Student: What surface does this nanobody cover on its target, the NrdH-redoxin from Planococcaceae?

The target is: MKLDITIYSTSNCGYCELMKSFLQDQNLPYKEVHIGNDPDVAQFLMQKTGRLGAPQTSINGEWVLGYDPNTASRIINRFKRFS

The starting binder is: EVQLVESGGGLVQPGGSLRLSCAASGFTSSDKFDIGWVRRAPGKGEELVAYLLESWGLVDYADSVKGRFTISADISKNTAYLQMNSLRVEDTAVYYCAKIKDVFQQKFDHWGQGTLVTVSS

Tutor: It covers several loops and parts of neighbouring helices and a strand, mainly using CDR2 and the adjoining framework. All structures and binding effects here are computed predictions, not experimental results. Numbering is sequential along each chain rather than by an antibody scheme.

Student: With the starting binder as the baseline, what does p.Leu58Ile in CDR2 do?

Tutor: It is predicted to be severely damaging. Leu58 rests against target Gly53, Ala54 and Gly66, whereas the isoleucine candidate has no reliable placement. Branching next to the backbone may fit these small residues poorly.

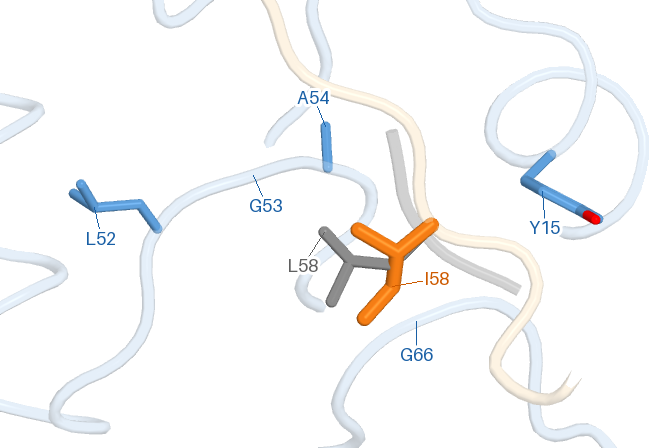
Change p.Leu58Ile overlaid on the baseline pose, with the old side chain gray, the new one orange, and target Gly53, Ala54 and Gly66 blue. Each close-up shows one of several predicted models, with close polar atoms joined by dashes; some don't hold up in repeat predictions, and the text doesn't count them.

Student: What about p.Phe104Lys in CDR3?

Tutor: This is predicted to stabilize the complex, and it becomes the baseline. Phenylalanine lies against target Arg51; lysine instead hydrogen-bonds to the backbone of target Gly50, while binder Trp56 picks up contact with Arg51. An exposed loop backbone plausibly suits a polar partner.

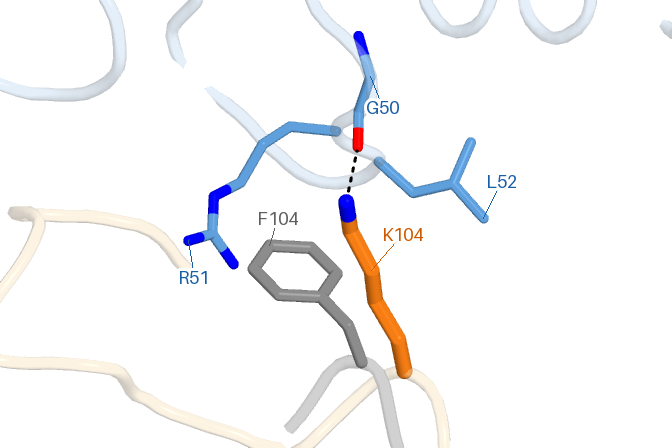
Change p.Phe104Lys beside target Gly50, Arg51 and Leu52.

Student: And p.Gly57Arg in CDR2?

Tutor: It is predicted to be advantageous and is carried forward. Arginine keeps glycine's backbone hydrogen bond with target Tyr67 and adds packing against target Tyr15 and Tyr67, probably covering aromatic surface that glycine leaves bare. Binder Lys66 also settles against target Gly36, and the backbone of binder Gly67 bonds to target Ser11.

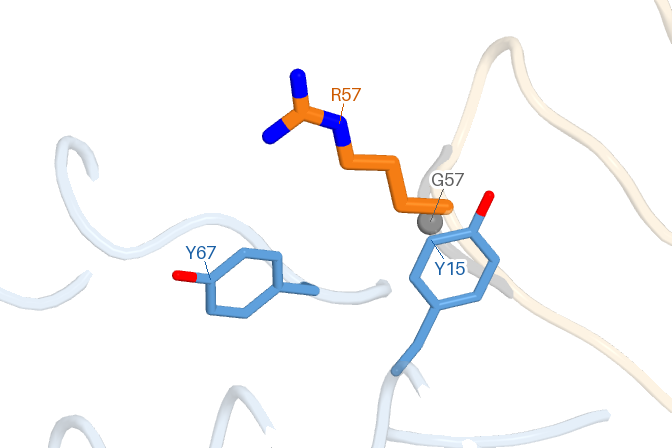
Change p.Gly57Arg with target Tyr15 and Tyr67.

Student: How does p.Val59Thr, further along CDR2, fare?

Tutor: It is predicted to destabilize the complex. The backbone bond to target Ala54 survives, but valine's packing against target Cys13 and Tyr15 goes. Binder Leu58 also loses its packing with target Gly53, as does Lys66 with target Gly36. Threonine has much the same shape as valine, which suggests its hydroxyl is unwelcome on this nonpolar patch.

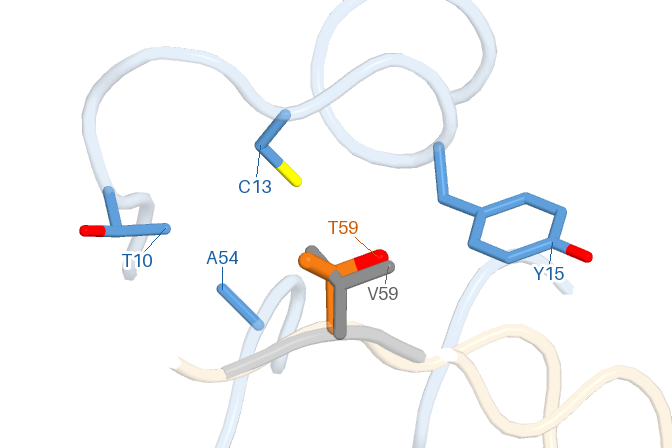
Change p.Val59Thr near target Cys13, Tyr15 and Ala54.

Student: What happens with p.Trp56Gln in the same loop?

Tutor: It is predicted to be tolerated, with no real gain, so tryptophan stays. Glutamine only grazes target Arg51 and Leu65, where the ring makes close contact, and binder Leu58 loses a contact with that arginine. The contacts don't explain why this costs so little.

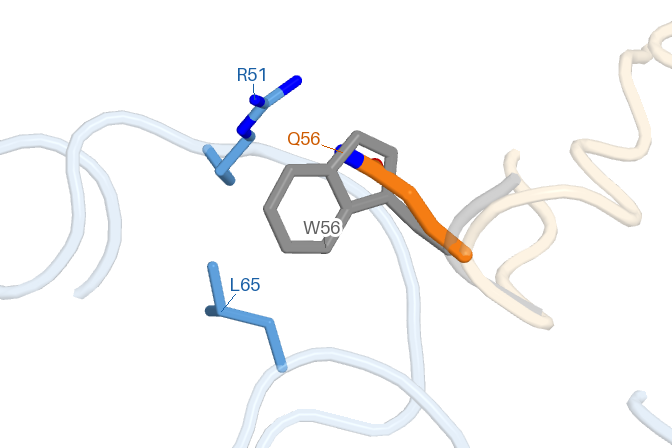
Change p.Trp56Gln beside target Arg51 and Leu65.

Student: And p.Arg57Met?

Tutor: That is predicted to be highly damaging. Methionine keeps the backbone bond and lies against both target tyrosines, so the contacts offer no explanation. Losing arginine's polar tip may matter.

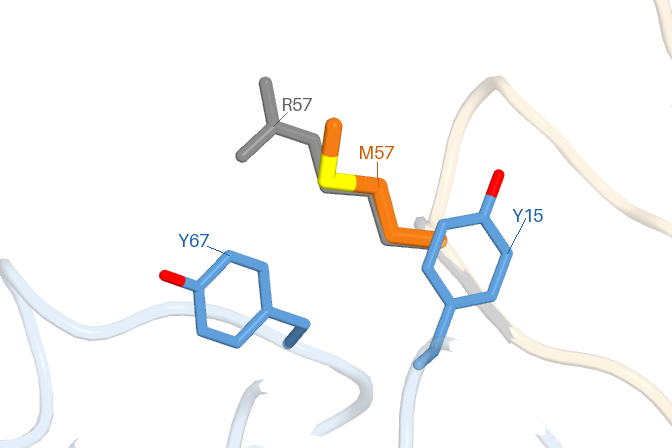
Change p.Arg57Met with target Tyr15 and Tyr67.

Student: Suppose a candidate combines p.Glu54Gln and p.Val59Leu in CDR2?

Tutor: The pair is predicted to stabilize the complex, and both join the baseline. Glu54 hardly reaches target Tyr15, while Gln54 hydrogen-bonds to it. Leu59 retains valine's contacts with target Cys13, Tyr15 and Ala54 and may fill the space more fully. Neither change can be credited separately.

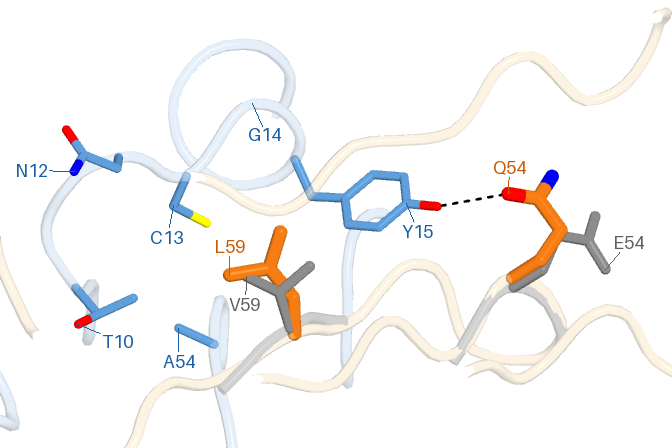
Changes p.Glu54Gln and p.Val59Leu near target Cys13, Tyr15 and Ala54.

Student: What does p.Arg57Ile do?

Tutor: It is predicted to destabilize the complex greatly, and no dependable binding arrangement emerges. A short, branched side chain may be unable to follow arginine's path along target Tyr15 and Tyr67.

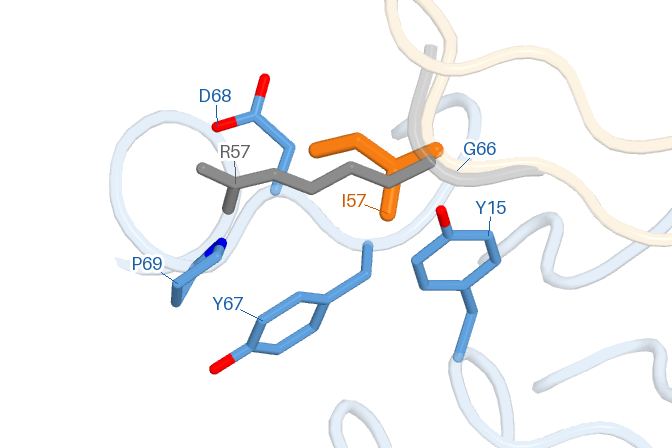
Change p.Arg57Ile overlaid on the baseline pose, with target Tyr15 and Tyr67.

Student: How about p.Tyr51Pro with p.Trp56Leu, both in CDR2?

Tutor: Together they are predicted to be severely damaging, leaving the binder's position uncertain. In the baseline, Tyr51 just brushes target Leu52 and Gly53, and Trp56 covers target Arg51 and Leu65. Since glutamine is tolerated at 56, backbone distortion by proline is a reasonable suspect, though this candidate doesn't isolate it.

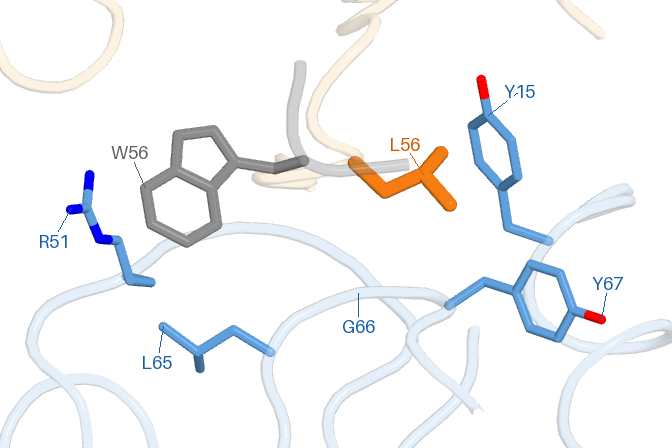
Change p.Trp56Leu overlaid on the baseline pose, with target Arg51 and Leu65.

Student: And p.Tyr51Asp with p.Arg57Gln?

Tutor: This combination is predicted to be tolerated, about level with the baseline, which stays. Asp51 makes no lasting target contact, while Gln57 preserves arginine's backbone bond and packing against the two target tyrosines. A long, polar side chain may suffice at 57 without a charge, although the two changes could offset each other.

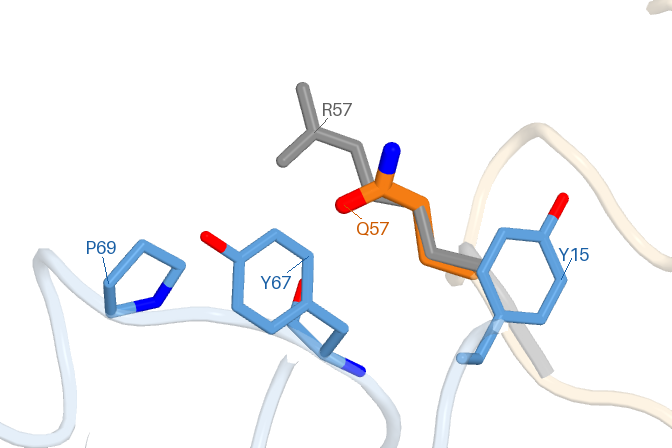
Change p.Arg57Gln with target Tyr15, Tyr67 and Pro69.

Student: What comes of p.Leu58Glu plus p.Lys104Asn?

Tutor: The candidate is predicted to be damaging. Glu58 forms a salt bridge with target Arg51 and still meets target Gly53, but lacks leucine's packing against Ala54 and Gly66. Lys104 only skims target Met46 and Gly50 in this baseline, and Asn104 skims just Gly50. The salt bridge seemingly cannot repay the losses, though either change could be responsible.

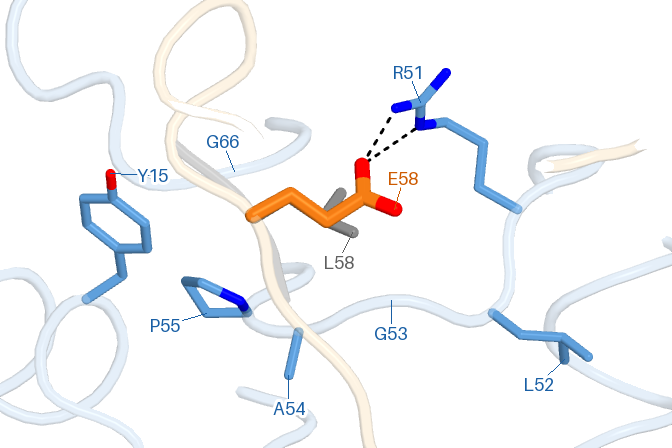
Change p.Leu58Glu among target Arg51, Gly53, Ala54 and Gly66.

Student: What is the prediction for p.Arg57Tyr?

Tutor: Tyrosine is predicted to destabilize the complex markedly, with no trustworthy placement. Its rigid ring may not fit where flexible arginine lies against target Tyr15 and Tyr67.

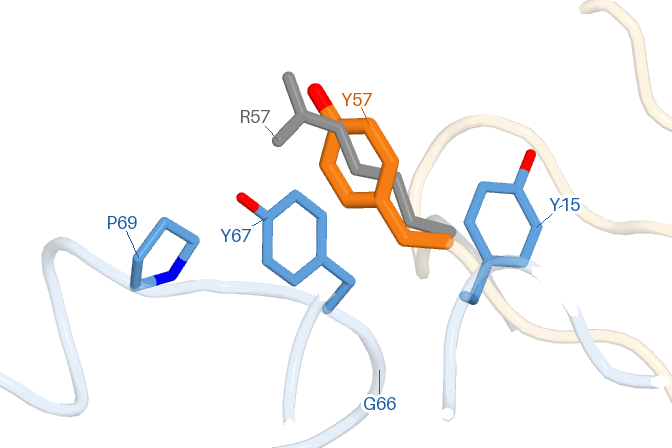
Change p.Arg57Tyr overlaid on the baseline pose, with target Tyr15 and Tyr67.

Student: And for p.Arg57Asn?

Tutor: It is predicted to be very damaging, and the binding geometry is again unresolved. Asparagine is polar but shorter than arginine or glutamine, so it perhaps puts its amide where the target tyrosines need a hydrocarbon stretch.

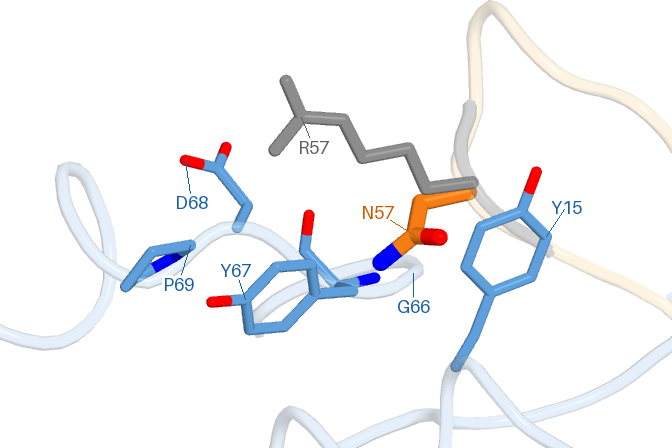
Change p.Arg57Asn overlaid on the baseline pose, with target Tyr15 and Tyr67.

Student: How does p.Tyr51Ile compare with the baseline?

Tutor: It is predicted to destabilize the complex. Tyrosine's light touch on target Leu52 and Gly53 disappears, and binder Lys66 no longer rests on target Gly36. The effect may be indirect, through the shape of CDR2.

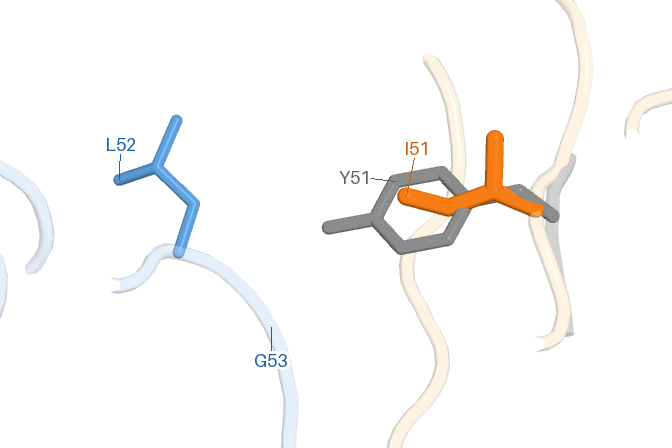
Change p.Tyr51Ile near target Leu52 and Gly53.

Student: And p.Tyr51Leu?

Tutor: Leucine is predicted to be strongly damaging. It has no persistent contact with the target, but neither does aspartate in the tolerated pair, so lost contact alone doesn't account for the result.

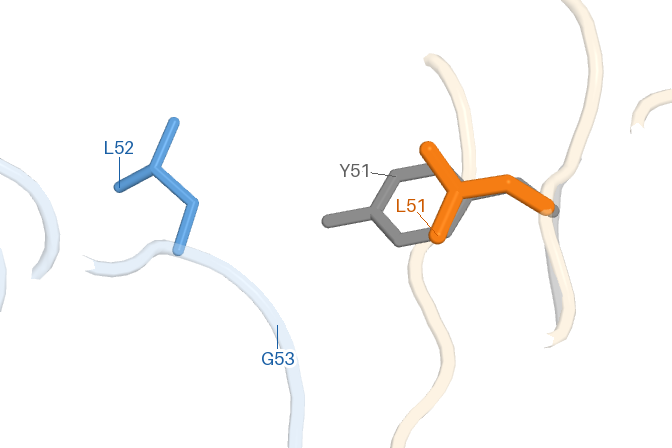
Change p.Tyr51Leu near target Leu52 and Gly53.

Student: What about p.Arg57Leu together with p.Leu58Ser?

Tutor: They are predicted to destabilize the complex severely, and no credible bound structure results. Leucine may lack arginine's reach and polar end at the target tyrosines, and serine may be too small to cover target Gly53, Ala54 and Gly66. Their shares can't be separated.

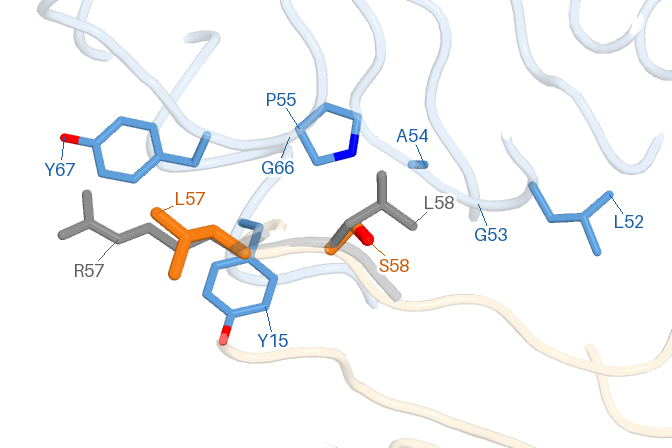
Changes p.Arg57Leu and p.Leu58Ser overlaid on the baseline pose, with target Tyr15, Gly53, Ala54, Gly66 and Tyr67.

Student: What does p.Leu52Phe in the binder's CDR2 do?

Tutor: It is predicted to be highly damaging. Like leucine, phenylalanine sits against target Tyr15, but binder Gln54 loses its hydrogen bond to that tyrosine and Leu59 its packing there. Binder Lys66 also leaves target Gly36, while Asp60 gains a bond to the backbone of target Gly53. The larger ring probably crowds its neighbours.

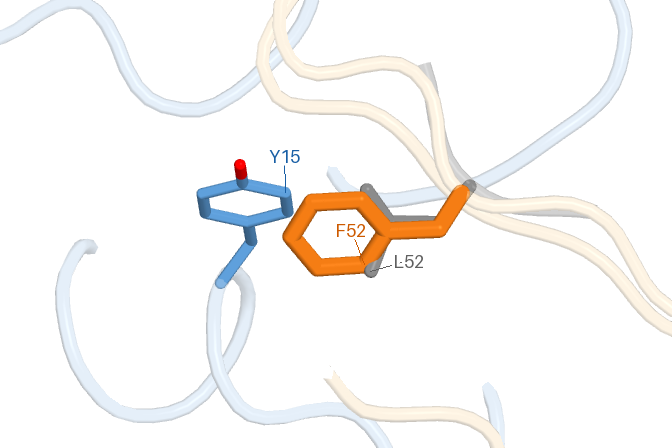
Change p.Leu52Phe beside target Tyr15.

Student: Which candidate is best overall?

Tutor: The one carrying p.Glu54Gln, p.Gly57Arg, p.Val59Leu and p.Phe104Lys. It is predicted to form a far more stable complex than the starting binder, and its interface is modelled with confidence.

Its sequence is: EVQLVESGGGLVQPGGSLRLSCAASGFTSSDKFDIGWVRRAPGKGEELVAYLLQSWRLLDYADSVKGRFTISADISKNTAYLQMNSLRVEDTAVYYCAKIKDVKQQKFDHWGQGTLVTVSS

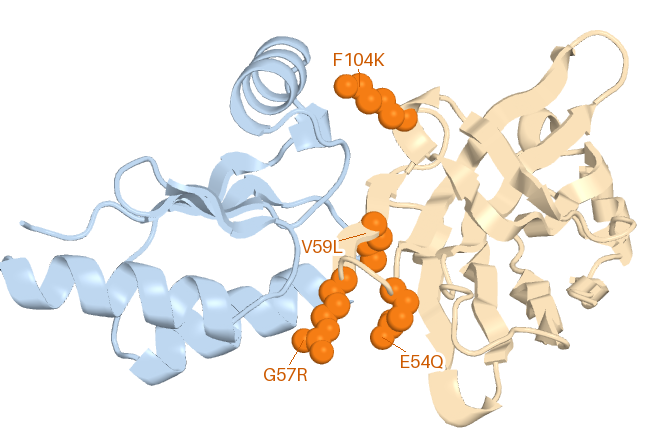
The whole final complex, with the target pale blue, the binder pale orange, and side chains that differ from the start as orange spheres.

Student: So what does this target want from a binder?

Tutor: The predictions favor a CDR2 held by backbone hydrogen bonds from positions 57 and 59 to target Tyr67 and Ala54. At 57 they favor a long, flexible side chain with a polar end: arginine, or possibly glutamine. Leucine suits 58, over the target's small loop residues. Around target Tyr15, they favor leucines at 52 and 59, the latter paired with glutamine at 54.

Lysine is preferred to phenylalanine at binder position 104, and 56 accepts tryptophan or glutamine. Framework residues Tyr61, Phe69 and Thr70 hydrogen-bond to target Asn12, though no candidate tests their importance.

The predictions argue against short, branched, aromatic or wholly nonpolar side chains at binder position 57, isoleucine at 58, threonine at 59 and phenylalanine at 52. They also disfavor isoleucine or leucine in place of Tyr51, even though that residue scarcely meets the target.